# Editing a nanobody against ribonuclease P protein component 4

The site on ribonuclease P protein component 4 (TACK group) posed a mixed chemical problem. Its strands and loops placed flexible, positively charged lysines and arginines beside hydrophobic side chains and exposed backbone, so a binder had to accommodate all three on one surface.

Target sequence: MRELARERIDILFNMAVKVYPHNKELARRYVFLAFKIAMRARIRIPRRWRWRYCKKCFSPMIPGVNALVRIKPKGESYIVIHCLDCGNIYRIPLKRRDRGR

Starting nanobody sequence: QVQLVESGGGLVQAGGSLRLSCAASGFTVEDNDNWWYRQAPGKEREWVAAIEGGRGRTWYADSVKGRFTISRDNAKNTVYLQMNSLKPEDTAVYYCNVFDTKGDSDNDYYWGQGTQVTVSA

Predicted complex (target, then binder):
């Protein structure tokens, strides 16, 4: 059950990225469906897709295409992702991954 | 230290044009990402346009694509938003914004105070 749901989620995210340049709305529908599958199966979106989609508009976030990705280097480093389809901003701390070790 | 001052707003008839300016101090517009946002009464603030630091690639919200142009003048340290074919739906307070990739500050975004644009039918 959960293994099949993860496979379907992977397929949908890959399809969303592939179709995005041709049909933004279809790409969003694939991402939204992947989210619904995860909810119904009571699993989280696999970590490989975390921060690869916008939680606000459900666009796949593709760096340099519809997402700007930056690293704020001062102090406690973090990644900033802008969704350029809806303008939402994500800040991802780097504490979970030790860059200096 | 970082300041952004918007200007160029006003009242204009539908179909008209305005150019907004965002004069920056405390950072270099060429080195940083710069953005325009707007907020109409009773609505959430929405993103309008962006210009990437360095390379200067530009992006636009679908609602303004083809009508608005973001640009910068590095010598004047100023970002512009040229707004053509204005519609009453474009009525909002317009804010410029910078993402500071190189500053010492804990803050990663700086906002101007905004400039009002009103488009009459």
């Amino acid at each position: 059950m959960r293994e099949l749901a993860r496979e379907r989620i992977d397929i949908l995210f890959n399809m969303a990225v592939k179709v995005y340049p041709h049909n933004k709305e279809l790409a969003r529908r694939y991402v939204f469906l992947a989210f619904k599958i995860a909810m119904r199966a009571r699993i989280r979106i696999p970590r490989r897709w975390r921060w690869r989609y916008c939680k606000k508009c459900f666009s796949p976030m593709i760096p340099g295409v519809n997402a700007l990705v930056r690293i704020k280097p001062k102090g406690e480093s973090y990644i900033v992702i802008h969704c350029l389809d809806c303008g939402n901003i994500y800040r991802i701390p780097l504490k979970r991954r030790d860059r200096g070790r | 230290q970082v300041q952004l001052v918007e200007s160029g707003g006003g009242l204009v008839q539908a179909g008209g044009s305005l150019r907004l300016s965002c004069a920056a101090s405390g950072f270099t517009v060429e080195d940083n990402d710069n953005w325009w946002y707007r907020q109409a009464p009773g609505k959430e603030r929405e993103w309008v346009a962006a210009i990437e630091g360095g390379r200067g690639r530009t992006w636009y919200a679908d609602s303004v694509k083809g009508r608005f142009t973001i640009s910068r003048d590095n010598a004047k340290n100023t970002v512009y938003l040229q707004m053509n074919s204005l519609k009453p739906e474009d009525t909002a307070v317009y804010y410029c914004n910078v993402f500071d990739t190189k500053g010492d500050s804990d803050n990663d975004y700086y906002w101007g105070q905004g400039t009002q644009v009103t488009v009459s039918a």

All structures and binding effects described here, however plausible, were computed rather than measured. Residues were numbered sequentially along each chain, not by an antibody scheme, and all edits were made in the binder.

## 1. D33→E + G103→L

D33→E + G103→L, placed in the starting design, shifted predicted binding far in the unfavorable direction. In CDR1, D33 had formed a salt bridge with target R70, while G103 in CDR3 had grazed target K72 and K74. The variant had no reliable pose and was dropped. Either the longer acid or the bulk replacing a flexible glycine could have been responsible.

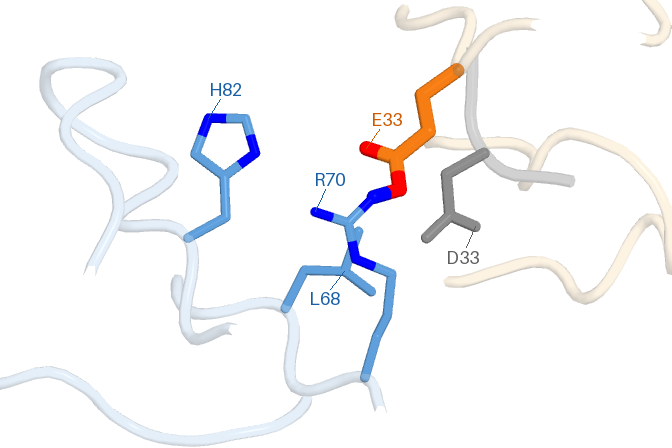
D33→E near target L68, R70 and H82, with the old side chain in gray, the new one in orange and target residues in blue. Dashes in these pictures mark polar contacts in a single prediction; the discussion ignores those that don't recur across predictions.

## 2. G53→A

After G53→A, predicted affinity was about level with that of the starting design. This CDR2 glycine had made no consistent target contact, and alanine only brushed target R70. The added methyl group seemed tolerated but of little use here, and it was not retained.

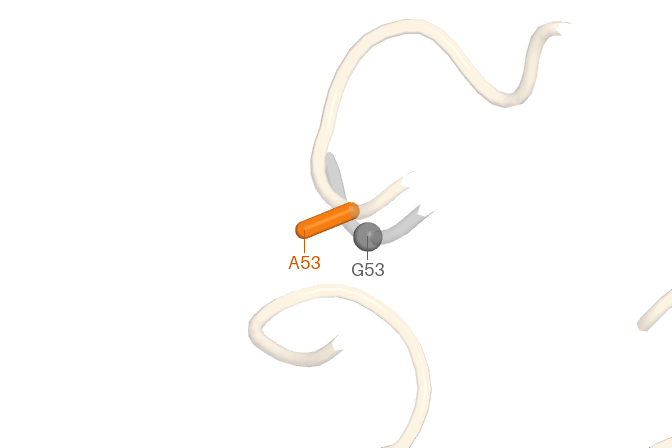
G53→A, with no target residue near enough to be drawn.

## 3. D108→I

Adding D108→I was predicted to make binding much weaker. The CDR3 aspartate had rested against target K72 and Y78, hydrogen-bonded to Y78 and formed a salt bridge with target R91. Isoleucine could supply neither polar interaction, which probably explained why the variant could not be placed with confidence. D108 stayed.

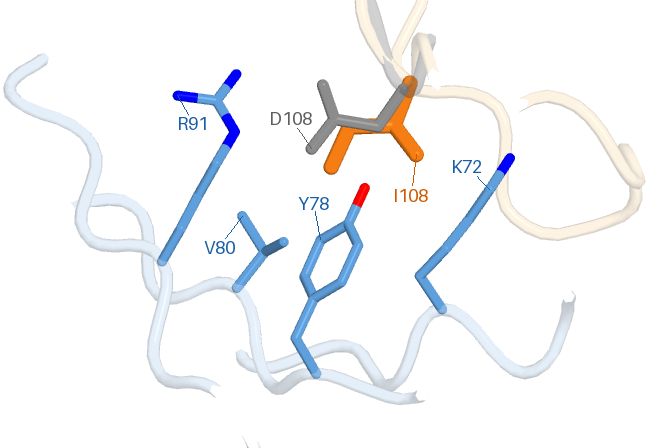
D108→I laid onto the earlier design's pose, with target K72, Y78, V80 and R91.

## 4. E52→D + D108→Y

Variant E52→D + D108→Y showed a large computed loss in affinity and was discarded. The first edit shortened a CDR2 acid that had paired with target R70, and the second replaced the partner of target R91 with a large, neutral ring. Two salt bridges were thus at risk, but no dependable pose emerged and the effects could not be separated.

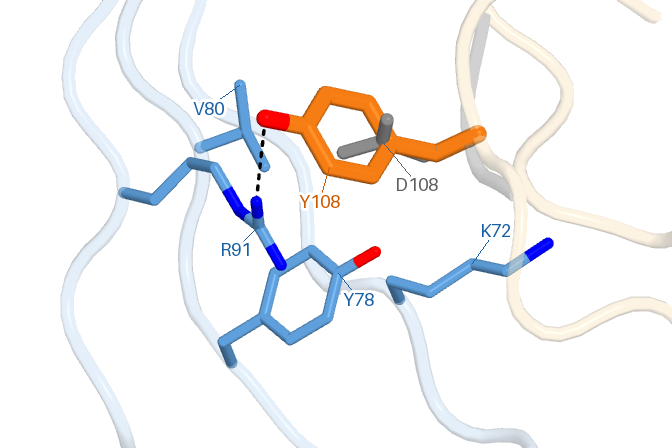
D108→Y with target K72, Y78, V80 and R91.

## 5. A50→H + G103→D

With A50→H + G103→D, the modelled interaction suffered. A50 in CDR2 had lightly touched target L84, and G103 had lain at the edge of target K72 and K74. Histidine may have crowded the leucine, or aspartate may have constrained CDR3 despite a charge suited to the lysines. The pose was too uncertain to decide, and neither edit was kept.

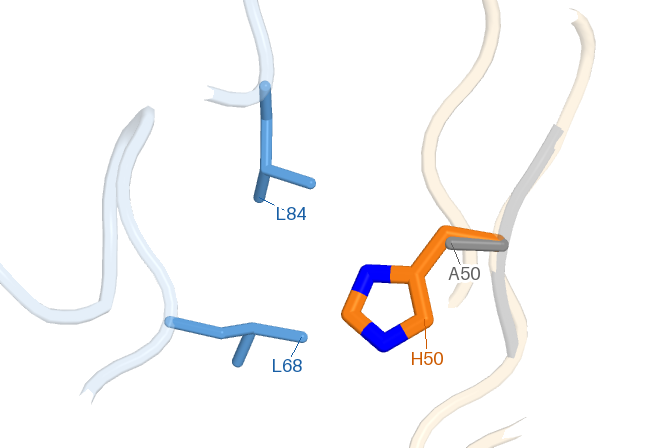
A50→H laid onto the earlier design's pose, with target L68 and L84.

## 6. W59→F

With W59→F, the predicted association deteriorated. This CDR2 tryptophan had lain against target L68 and L84 and hydrogen-bonded to the backbone of target V65. Phenylalanine was smaller and lacked the indole NH, so an aromatic ring alone was apparently insufficient. No trustworthy pose was obtained, and W59 remained.

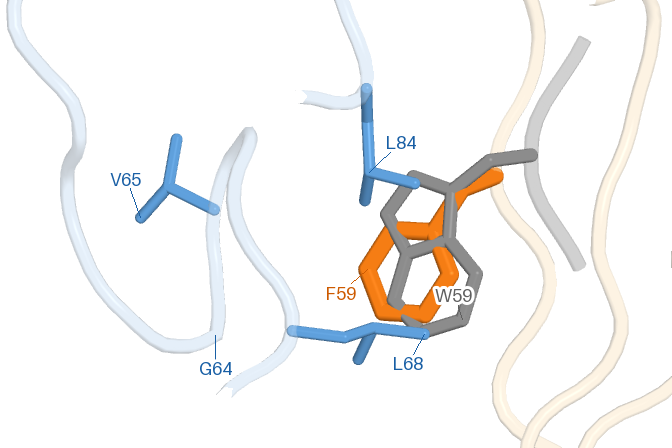
W59→F with target G64, V65, L68 and L84.

## 7. D108→N

D108→N shifted computed binding unfavorably, so the starting design remained the best so far. Asparagine preserved the size and some hydrogen-bonding capacity of aspartate, but not the charge that paired with target R91. Its pose was uncertain, and the loss, though smaller than with isoleucine, suggested that the charge mattered.

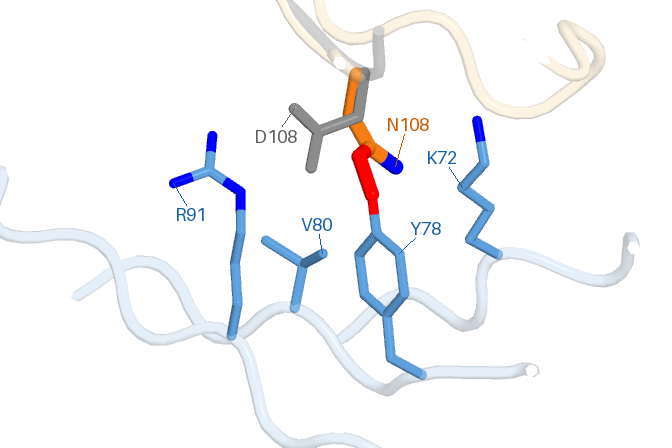
D108→N with target K72, Y78, V80 and R91.

## 8. Y109→Q

After Y109→Q, the binder showed a predicted gain in affinity and became the best design so far. The CDR3 tyrosine had hydrogen-bonded to target H82 and leaned on H82 and I89, whereas glutamine only skimmed target I89 and R91. Binder T101 gained contact with target K72, and binder F99 lost contact with target R70. These contacts did not readily explain the gain, though removing the ring may have let CDR3 settle differently.

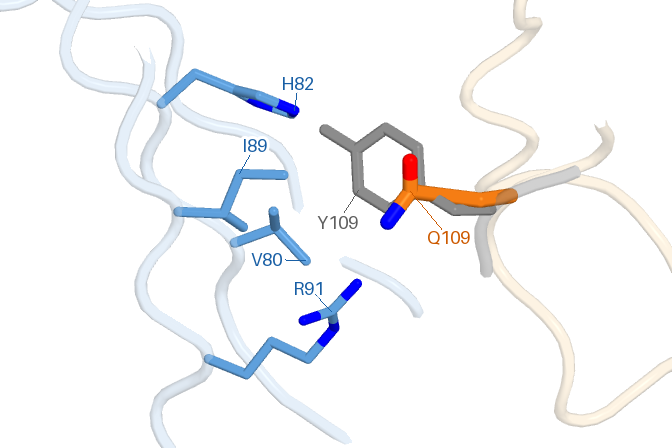
Y109→Q with target V80, H82, I89 and R91.

## 9. F99→I

Adding F99→I to the Q109 design weakened predicted binding. In CDR3, phenylalanine had spanned target V80, H82 and I89, but isoleucine reached only H82. Framework Y37 gained a hydrogen bond to the backbone of target G87, which apparently did not offset the reduced packing in this background. The edit was set aside.

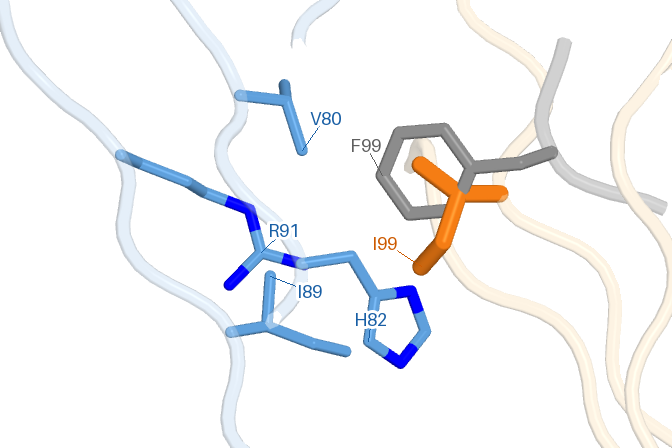
F99→I with target V80, H82, I89 and R91.

## 10. G53→A + T101→L

Variant G53→A + T101→L showed a computed gain in affinity, and both edits were carried forward. A53 again made only marginal contact with target R70. In CDR3, L101 lay against target R70 and K72 as threonine had, perhaps covering their aliphatic stems better. The earlier neutral result for G53→A pointed toward leucine, but T101→L was never tested alone.

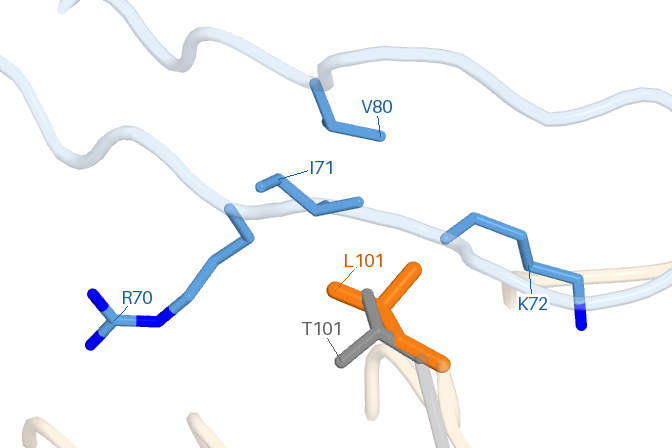
T101→L with target R70, I71, K72 and V80.

## 11. D108→E

The modelled interaction suffered greatly with D108→E, which was rejected. Glutamate kept the hydrogen bond to target Y78 and the salt bridge with R91, but no longer nestled against K72 and Y78. Binder L101 lost its contacts with target R70 and K72, and a backbone hydrogen bond to K72 passed from binder G103 to N107. One extra methylene seemed to displace the loop, implying that length mattered as well as charge.

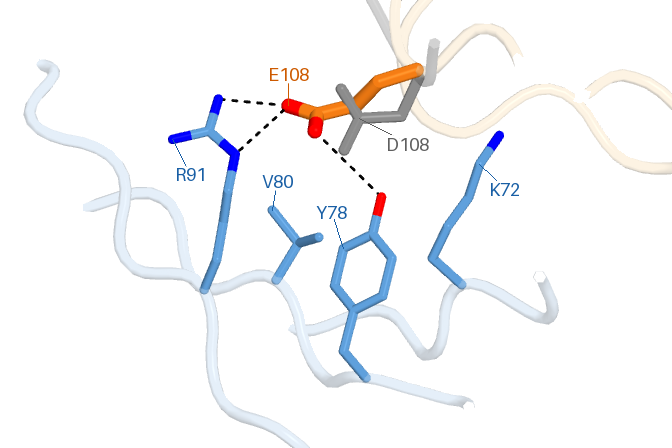
D108→E with target K72, Y78, V80 and R91.

## 12. L101→V + G103→S

With L101→V + G103→S, the predicted association deteriorated sharply, and both edits were dropped. Valine gave up leucine's contacts with target R70 and K72 and merely grazed P73. Serine lost the backbone hydrogen bond that G103 had made to K72, and binder W59 parted from target L68. Shorter reach at 101 and reduced flexibility at 103 were both plausible causes.

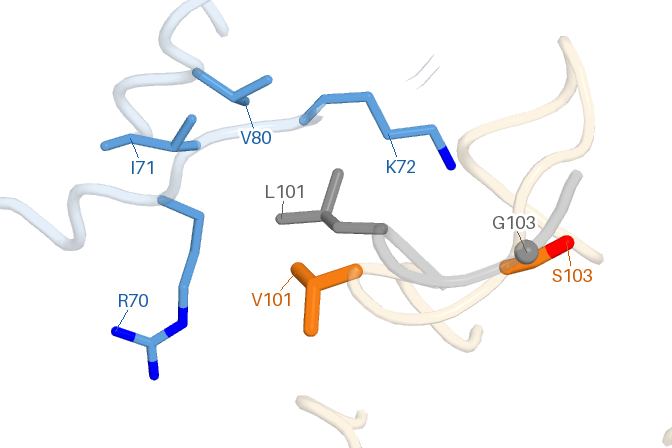
L101→V + G103→S with target R70, I71, K72 and V80.

## 13. W35→S

W35→S shifted predicted binding favorably and gave a new best design so far. The CDR1 tryptophan had covered target L68, H82 and L84, while serine scarcely reached H82. Binder D33 gained contact with L68, but F99 lost contact with H82 and G103 lost its hydrogen bond to target K72. The contacts alone did not account for the gain; the large ring may have hindered a better overall fit.

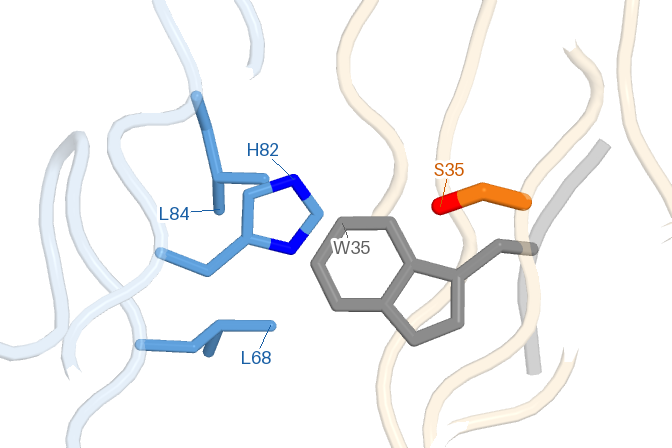
W35→S with target L68, H82 and L84.

## 14. L101→T + Q109→E

After L101→T + Q109→E, computed affinity was about equal to that of the best design so far, and the pair was not adopted. Threonine retained the contacts with target R70 and K72, and E109 added a salt bridge with target R91, which binder F99 now also touched. Binder D100 and D104 gained backbone hydrogen bonds to target K72 and K74, respectively, but D104 lost its salt bridge with K74. Gains and losses may have cancelled.

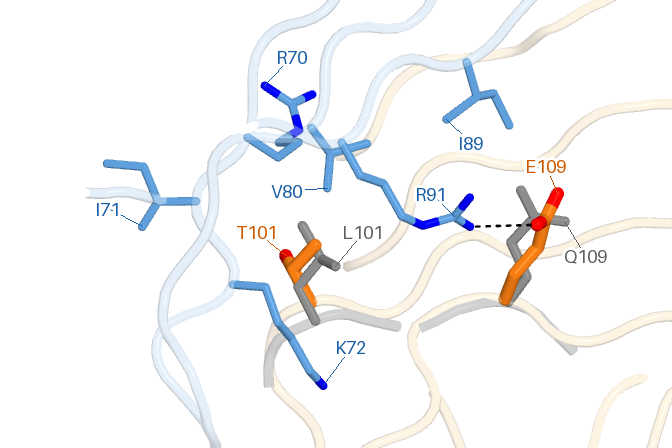
L101→T + Q109→E with target R70, I71, K72, V80, I89 and R91.

## 15. S105→G

Adding S105→G made no clear difference to predicted binding. Both serine and glycine at this CDR3 position only brushed target K72, suggesting that the hydroxyl contributed little. The best design so far kept its serine.

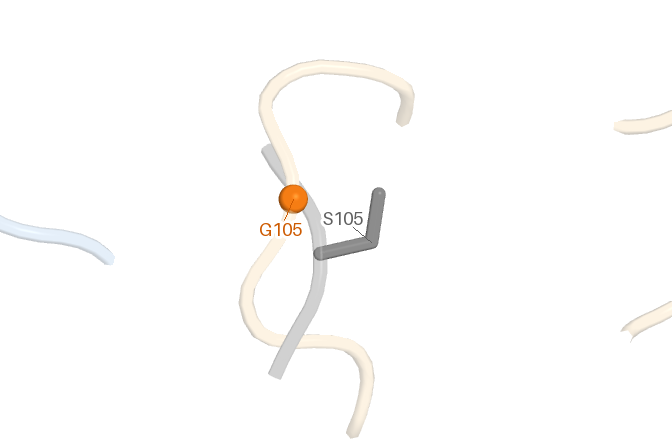
S105→G, with no target residue near enough to be drawn.

## 16. F99→I + S105→G

Variant F99→I + S105→G showed a predicted gain in affinity, and both edits were kept. F99 had contacted target V80 and I89; I99 met H82 and I89, while binder L101 took up V80. G105 and G103 both gained backbone hydrogen bonds to target K72, although binder D104 lost its salt bridge with K74.

Neither edit had helped alone, though F99→I had been tested before the edits at 35, 53 and 101. The benefit therefore seemed to depend on the pairing, the altered background or both.

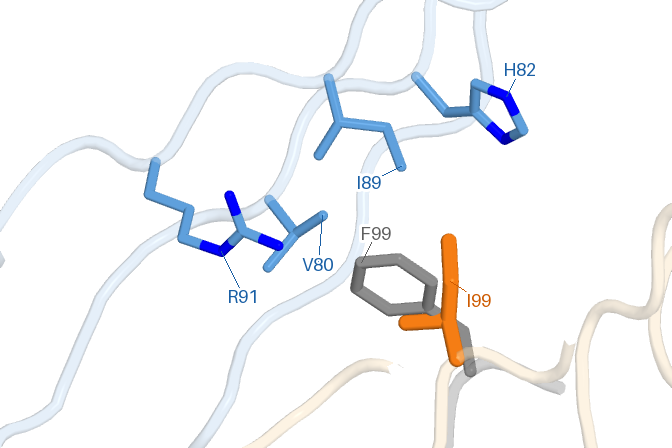
F99→I with target V80, H82, I89 and R91.

## What the predictions favored

The best design overall carried W35→S + G53→A + F99→I + T101→L + S105→G + Y109→Q. It had a confidently modelled interface and far better predicted binding than the start.

Final sequence: QVQLVESGGGLVQAGGSLRLSCAASGFTVEDNDNSWYRQAPGKEREWVAAIEAGRGRTWYADSVKGRFTISRDNAKNTVYLQMNSLKPEDTAVYYCNVIDLKGDGDNDQYWGQGTQVTVSA

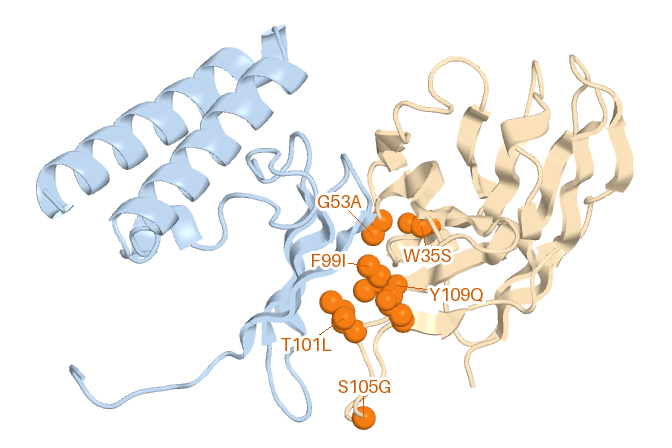
The whole final complex, with the target in pale blue, the binder in pale orange and side chains that differ from the start as orange spheres.

The predictions most clearly favored a short acid at binder position 108, facing target Y78 and R91, and tryptophan at 59, covering target L68 and L84 while bonding to the V65 backbone. Binder D33 supplied a salt bridge to target R70. Binder Y37 and R57 bonded to the target backbone at G87 and G64, respectively, and framework W47 covered target L84 through G87, although these three were never varied.

In CDR3, the favored combination set hydrophobic I99 against target H82 and I89, and L101 along R70, K72 and V80. Glycines at 103 and 105 offered backbone hydrogen bonds to K72.

The predictions argued against neutralizing or lengthening D108, replacing W59 with phenylalanine, and keeping the large rings at 35 and 109, where smaller polar residues did better despite touching less of the target. Every replacement of G103 also accompanied a predicted loss, though always beside a second edit.